Nanobody design against a Telluribacter DUF4174 protein

This site on the DUF4174 domain-containing protein from Telluribacter posed a problem of mixed chemistry. A loop bearing two aspartates lay among basic, aromatic and aliphatic side chains, so a binder had to accommodate both signs of charge while covering nonpolar surface. All structures and binding effects described here were computed, and none was measured.

Target sequence: MWIALIMMVWAGQEAPSLQSRIERMIWKNRIVLVYAPEEESDLLRAQKDILTSQPAELTDRDIVVIECVKDRLSMKDQGYLIRQFQSKPEAFGVWLIGKDGDLKLQSEHPVSMDKLMGLIDSMPMRRAEMKRHN

Starting nanobody (VHH, 118 residues): QVQLVESGGGLVQAGGSLRLSCAASRSFGGNYRMGWYRQAPGKQRELVADIGSSGITNYADSVKGRFTIARDNAKNTAYLQMNSLKPEDTAVYYCNARGGDEVPFNLWGQGTQVTVSS

Backbone model:
Amino acid sequence: MWIALIMMVWAGQEAPSLQSRIERMIWKNRIVLVYAPEEESDLLRAQKDILTSQPAELTDRDIVVIECVKDRLSMKDQGYLIRQFQSKPEAFGVWLIGKDGDLKLQSEHPVSMDKLMGLIDSMPMRRAEMKRHN
Amino acid sequence: QVQLVESGGGLVQAGGSLRLSCAASRSFGGNYRMGWYRQAPGKQRELVADIGSSGITNYADSVKGRFTIARDNAKNTAYLQMNSLKPEDTAVYYCNARGGDEVPFNLWGQGTQVTVSS
């Protein structure tokens, strides 16, 4: 009686680090990075509601939203947020990162879609994008 | 006219280190990325590393952990520390300064040879 040994192949792909995700978006996407200390944060919910209210406006500007909740982050990613963005682990934060990979806005309170779009649309790179589209 | 002044480079044994620097002759009036691309004979130019004005870095996978990019904004200068060099790092290294959202531009240095002997 032949027993077939099943060889289990693990494709052990870890999710990309937050840093790697951001690096791959340079010159491709704008990033709205949102952080909350807990899943049930009222500020997190408020910011998500704002961002999801106008999905076409995000797409038109190549915006990727990255949501970070403290307990879902690796220790490496938590450290990266603190070092690079001066995140306060127990406070809400939102950041806008331009296509050039530079910080354009930082707030401890939810940011309106009008403020985000207004800031992006004031920049020469975005103005050039709009002229090519139109 | 703004120029990129490159220094460093040369011949080094495998496992050795080199430090490249690239200085812009003046500020560009906005945020920009500064860094290096490299080109080996018969290959396309590829990103090695760059760094934005706020310090956000980007590294090619082949150099992560071996190369470190840093920047002094007051001097408009970037530095690439290249450690644990391998023969496959042999290339011409081109400094690049590329304007971002505020002031678009794309400027290249003339390049410096890096040769890693086995």

Residues were numbered sequentially along each chain, without an antibody scheme. At the start, the binder's CDR1 touched target Ile26, Trp27 and the acidic loop around Asp100 and Asp102. CDR2 lay against that loop and target Gln84 and Phe85, while CDR3 reached target Trp27, Lys104, Met123 and Met125. Each trial was built on and compared with the reference, meaning the best design so far.

1. With p.Gly100Arg in CDR3, the predicted interaction lost much of its strength against the reference, and the mutation was dropped. Binder Gly100 had only grazed target Trp27, Asp100 and Met125, and the variant could not be placed reliably on the target. Arginine may have been too large for the space, or the loop may have needed glycine's backbone freedom.

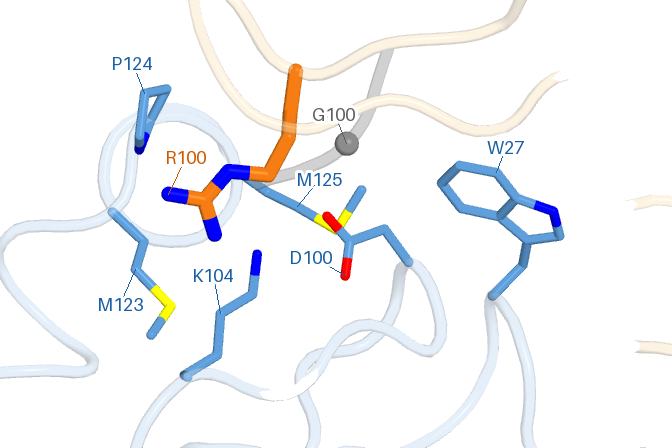
Binder p.Gly100Arg is shown near target Trp27, Asp100 and Met125, with the old residue gray, the new one orange and the target's residues blue. The close-ups each come from a single predicted structure, whose polar contacts are dashed; some don't hold up in repeat predictions, and the text doesn't count them.

2. Together, p.Ser53Gly in CDR2 and p.Asp101Tyr in CDR3 probably impaired binding severely, and neither was kept. Binder Ser53 had only brushed target Asp102, whereas binder Asp101 had formed a salt bridge with target Lys104 and a hydrogen bond to the backbone of target Lys99. No dependable binding geometry emerged. Replacing that carboxylate with a bulky neutral ring was a plausible cause, although the two mutations were not separated.

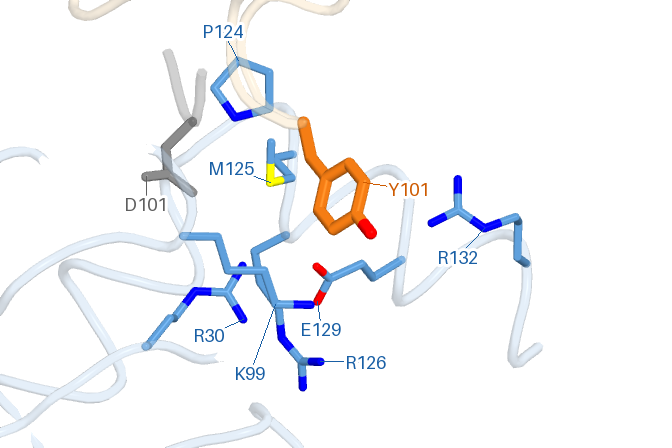
Binder p.Asp101Tyr is overlaid on the reference pose near target Arg30, Lys99, Met125 and Arg126.

3. The pair p.Arg33Val in CDR1 and p.Gly52Gln in CDR2 seemed to diminish predicted affinity greatly, so the reference stood. Binder Arg33 had rested against target Ile26, Trp27 and Asp100 and hydrogen-bonded to the Asp100 backbone, while binder Gly52 had made no lasting contact. The variant's position was uncertain. Valine lacked arginine's reach and side-chain hydrogen-bond donors, but glutamine could also have disturbed CDR2.

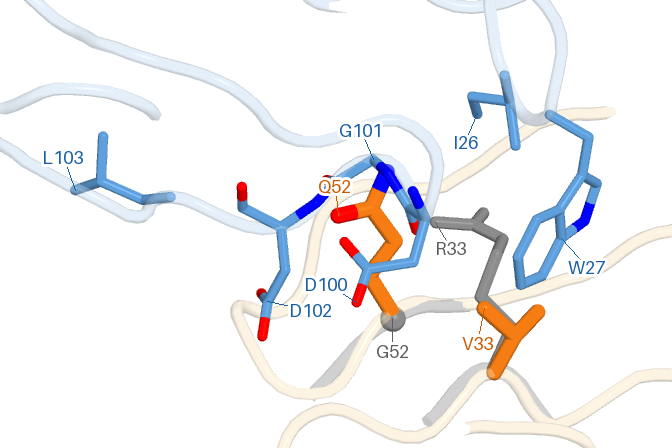
Binder p.Arg33Val and p.Gly52Gln are overlaid on the reference pose near target Ile26, Trp27, Asp100 and Asp102.

4. Under p.Arg98Lys and p.Asp101Thr, both in CDR3, interaction with the target was predicted to be strongly disfavoured, and both were discarded. Binder Arg98 had lain against target Trp27, and binder Asp101 had paired with target Lys104. The variant gave no trustworthy complex. Lysine kept the charge but lacked the flat guanidinium group that suits an indole ring, while threonine removed a negative charge. Either loss could have mattered.

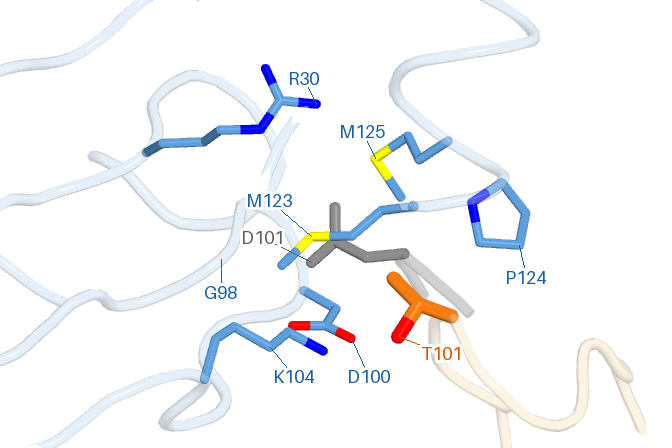
Binder p.Asp101Thr is shown with target Arg30, Asp100, Lys104 and Met125.

5. The computed effect of p.Ile56Tyr in CDR2 with p.Arg98Gly in CDR3 was to lower affinity sharply, leaving the reference unchanged. Binder Ile56 had fitted against target Gln84, Phe85 and Gly101, where tyrosine may have been too bulky. Glycine at binder position 98 removed the side chain that had covered target Trp27. With no reliable placement of the variant, both explanations remained tentative.

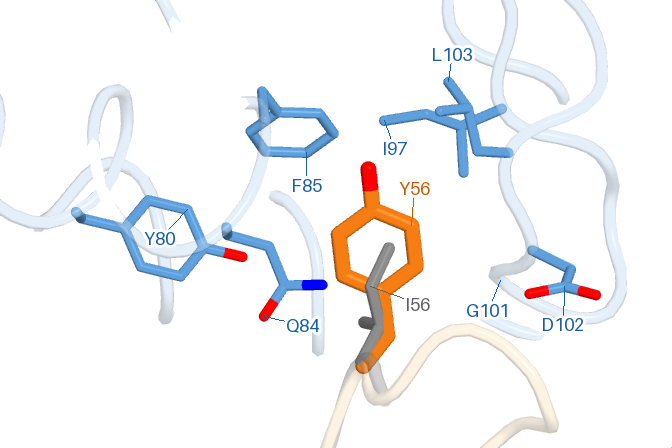
Binder p.Ile56Tyr is overlaid on the reference pose near target Tyr80, Gln84, Phe85 and Gly101.

6. With p.Gly55Arg in CDR2 and p.Asp101Glu in CDR3, the modelled interaction gained strength, and this variant became the reference. Binder Asp101 had bridged to target Lys104 but sat close to the like charge of target Asp100. Glutamate, one methylene longer, bridged to target Arg30 instead and lost that unfavourable pairing. It retained the hydrogen bonds to target Lys99, Asp100 and Met125 and added packing against Gly98 and Met125. Binder Gly55 had skimmed target Gln84, and Arg55 made no persistent contact, so glutamate was the likelier contributor, though this was not isolated.

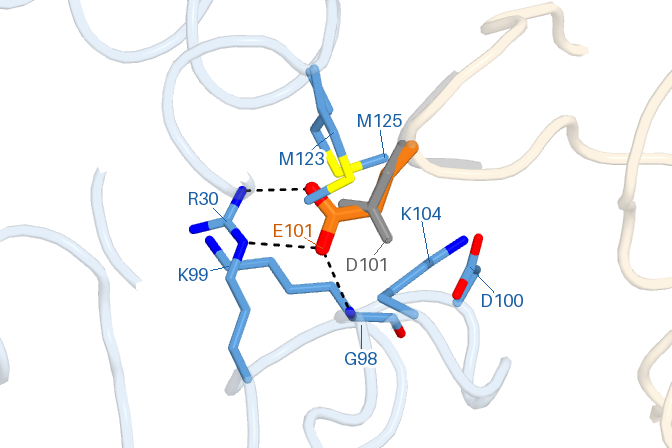
Binder p.Asp101Glu is shown with target Arg30, Lys99, Asp100, Lys104 and Met125.

7. In CDR2, p.Ser54Phe probably improved binding by a large margin in the prediction, and it was carried forward. In the reference, binder Ser54 had offered only a backbone hydrogen bond to target Gln84. Phenylalanine kept it, added another to target Asp102, and nestled against target Gln84, Phe85, Ile97, Asp102 and Leu103. Binder Ile56 also gained contact with target Ile22. The ring appeared to bury a largely hydrophobic patch that serine was too small and polar to cover.

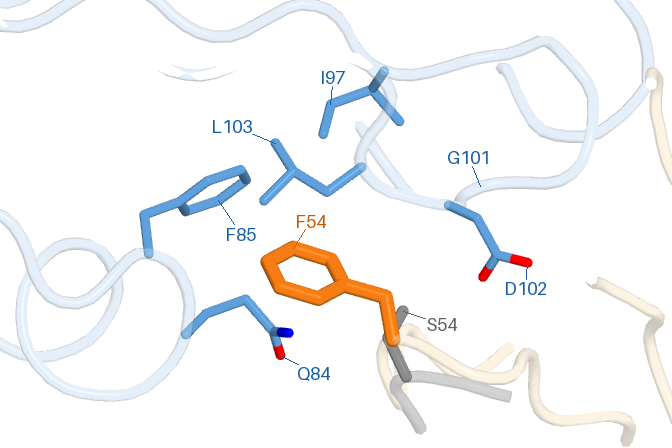
Binder p.Ser54Phe is shown with target Gln84, Phe85, Ile97 and Leu103.

8. Combining p.Asn31His in CDR1 with p.Pro104Leu in CDR3 seemed to leave predicted affinity about intact, and neither was adopted. Histidine leaned on target Asp102 as asparagine had. Leucine turned proline's glancing contact with target Pro124 into packing against Pro124 and Met125, but binder Glu101 lost its packing against target Arg30. The gain and the loss may have cancelled.

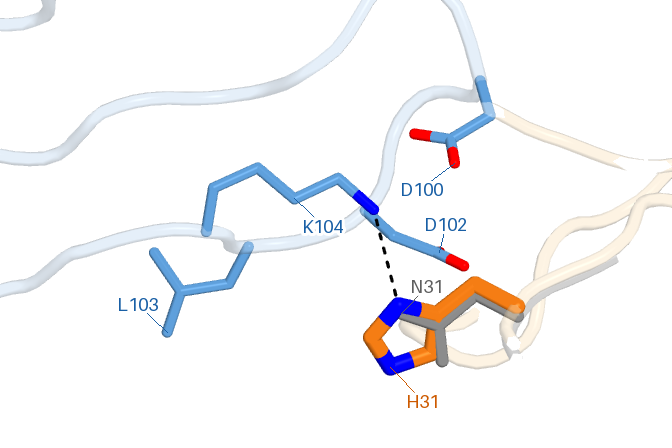
Binder p.Asn31His is shown with target Asp100, Asp102, Leu103 and Lys104.

9. Under p.Phe28Leu in CDR1, interaction with the target was expected to be essentially unaffected, and the reference was retained. Neither side chain made sustained contact with the target, which probably explained why one hydrophobic residue could stand in for the other.

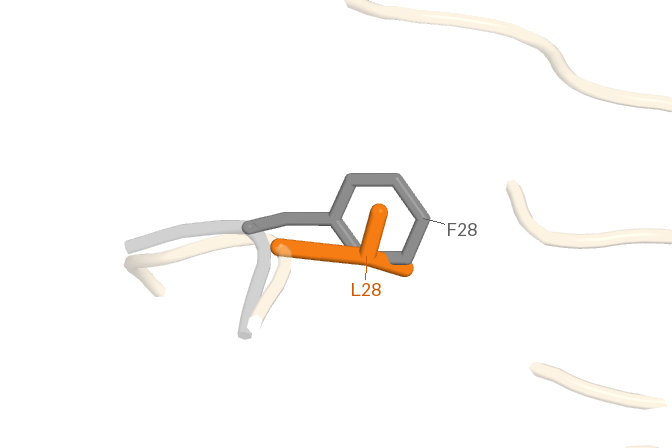
Binder p.Phe28Leu is shown with no target residue close enough to be drawn.

10. The predicted effect of p.Asn31Pro in CDR1 was to raise affinity, and it joined the reference. Proline sat against target Asp102, as asparagine had. Elsewhere, binder Ser53 lost a backbone hydrogen bond to that aspartate, and binder Glu102 came close to its like charge. These contacts did not explain the gain. Proline's restricted backbone may have held CDR1 in a shape suited to binding.

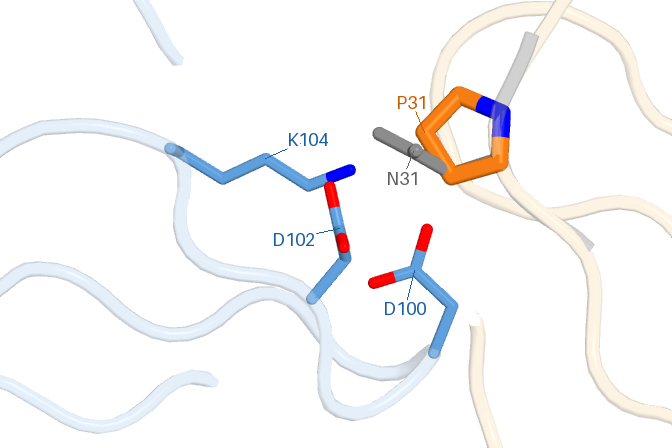
Binder p.Asn31Pro is shown with target Asp100, Asp102 and Lys104.

11. With p.Pro31Tyr in CDR1, the computed interaction lost strength against the reference, so proline stayed. Tyrosine preserved the contact with target Asp102, added packing against target Asp100 and hydrogen-bonded to its backbone. Binder Glu101 gained packing against target Lys99 and Asp100, while binder Glu102 lost its packing against target Lys104. The added contacts apparently did not make up for that loss or for the loss of proline's rigidity.

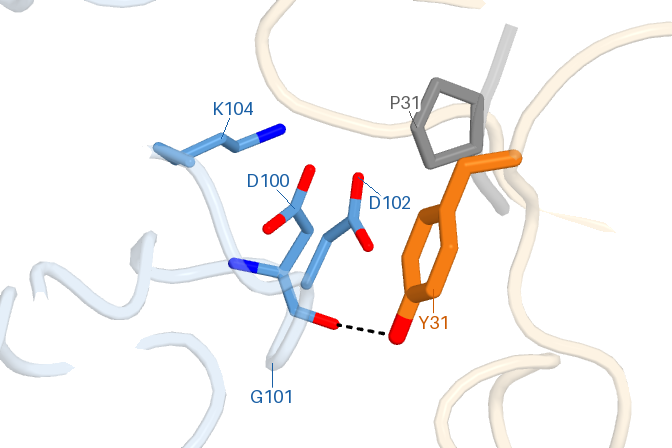
Binder p.Pro31Tyr is shown with target Asp100, Gly101, Asp102 and Lys104.

12. In CDR3, p.Gly99Asp probably impaired binding as modelled, and it was set aside. Binder Gly99 had lightly touched target Trp27 and Met125, and aspartate kept only the faint contact with Trp27. Binder Glu101 exchanged packing against target Lys104 for Lys99, and binder Ile56 lost its contact with target Gln84. These scattered changes suggested that a charged side chain in place of glycine had shifted how the binder sat.

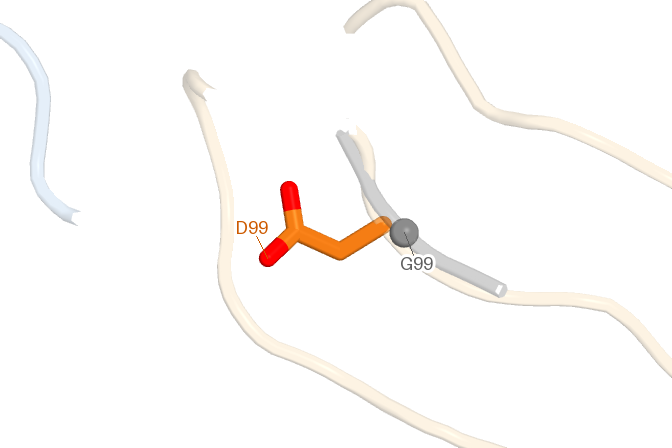
Binder p.Gly99Asp is shown without target residues, as none was near enough to draw.

13. The pair p.Arg33Lys in CDR1 and p.Gly100Arg in CDR3 seemed to diminish modelled affinity drastically and was not kept. No credible bound arrangement was found. Lysine might not have reproduced the contacts of binder Arg33 with target Ile26, Trp27 and Asp100. However, arginine at binder position 100 had been very damaging alone in trial 1, so this result said little about lysine itself.

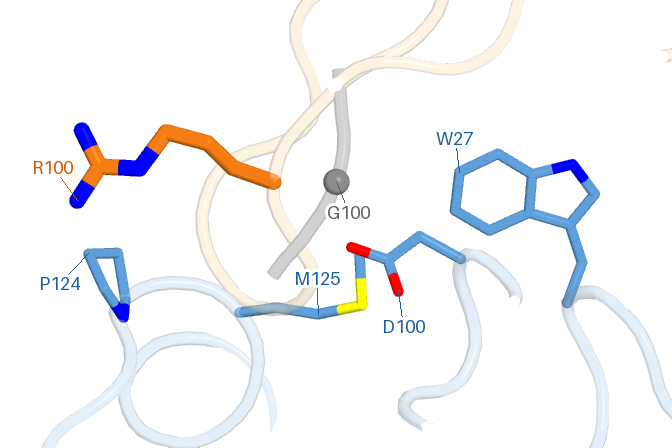
Binder p.Gly100Arg is overlaid on the reference pose near target Trp27, Asp100, Pro124 and Met125.

14. Under p.Phe54Ser in CDR2, interaction with the target was predicted to be disfavoured, and phenylalanine remained. Serine held only the backbone hydrogen bond to target Gln84, giving up the bond to target Asp102 and all the ring's packing, including that against Phe85, Ile97 and Leu103. Binder Ile56 also lost target Ile22, and binder Glu102 lost target Met123. This reversal supported the hydrophobic explanation of trial 7.

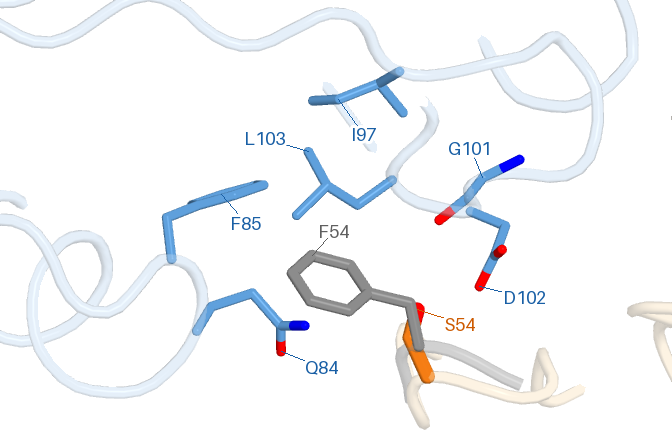
Binder p.Phe54Ser is shown with target Gln84, Phe85, Ile97 and Leu103.

15. The computed effect of p.Glu101Val in CDR3 was to lower affinity greatly, and glutamate was retained. Valine touched only target Pro124 and Met125, losing the salt bridge to target Arg30 and the hydrogen bonds to Lys99, Asp100 and Met125. Binder Asn58 gained contact with target Ile26, and binder Glu102 no longer sat near the target's two loop aspartates, but neither change compensated. A short nonpolar side chain apparently could not replace this polar anchor.

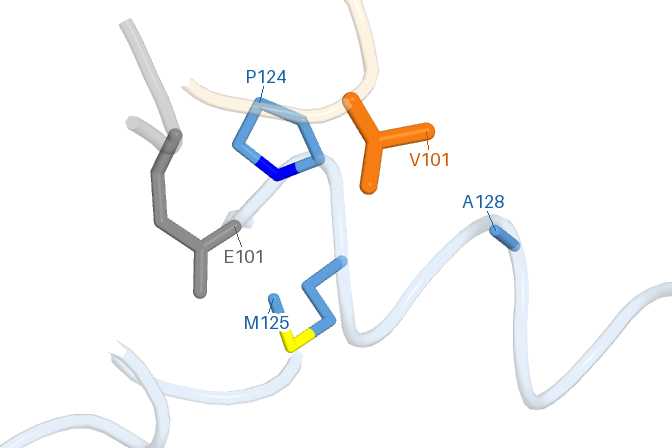
Binder p.Glu101Val is shown near target Pro124, Met125 and Ala128, with the old binder overlaid on the new pose.

The best design overall came from trial 10 and carried p.Asn31Pro, p.Ser54Phe, p.Gly55Arg and p.Asp101Glu. It was predicted to bind far better than the starting nanobody, and its interface was modelled with confidence.

Final sequence: QVQLVESGGGLVQAGGSLRLSCAASRSFGGPYRMGWYRQAPGKQRELVADIGSFRITNYADSVKGRFTIARDNAKNTAYLQMNSLKPEDTAVYYCNARGGEEVPFNLWGQGTQVTVSS

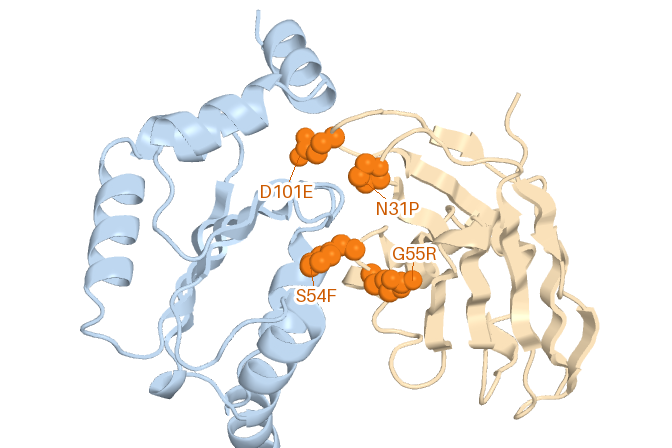
The final complex is shown with the target pale blue, the binder pale orange and the side chains that differ from the start as orange spheres.

The predictions favoured a binder with two chemically different anchors. One was an aromatic ring at position 54, covering target Phe85, Ile97 and Leu103. The other was a long acidic side chain at position 101, reaching target Arg30 and the Lys99 backbone. Beside the target's acidic loop, proline was the preferred residue tried at binder position 31. Supporting contacts came from binder Arg33 and Arg98 on target Trp27, binder Ile56 on target Ile22 and Gln84, and binder Glu102 on target Lys104, although none of these was mutated alone.

The predictions argued against a small polar residue at binder position 54, tyrosine at 31, removal of the carboxylate at 101, and charged replacements for the CDR3 glycines at 99 and 100. Those glycines made little contact with the target, yet keeping them was favoured.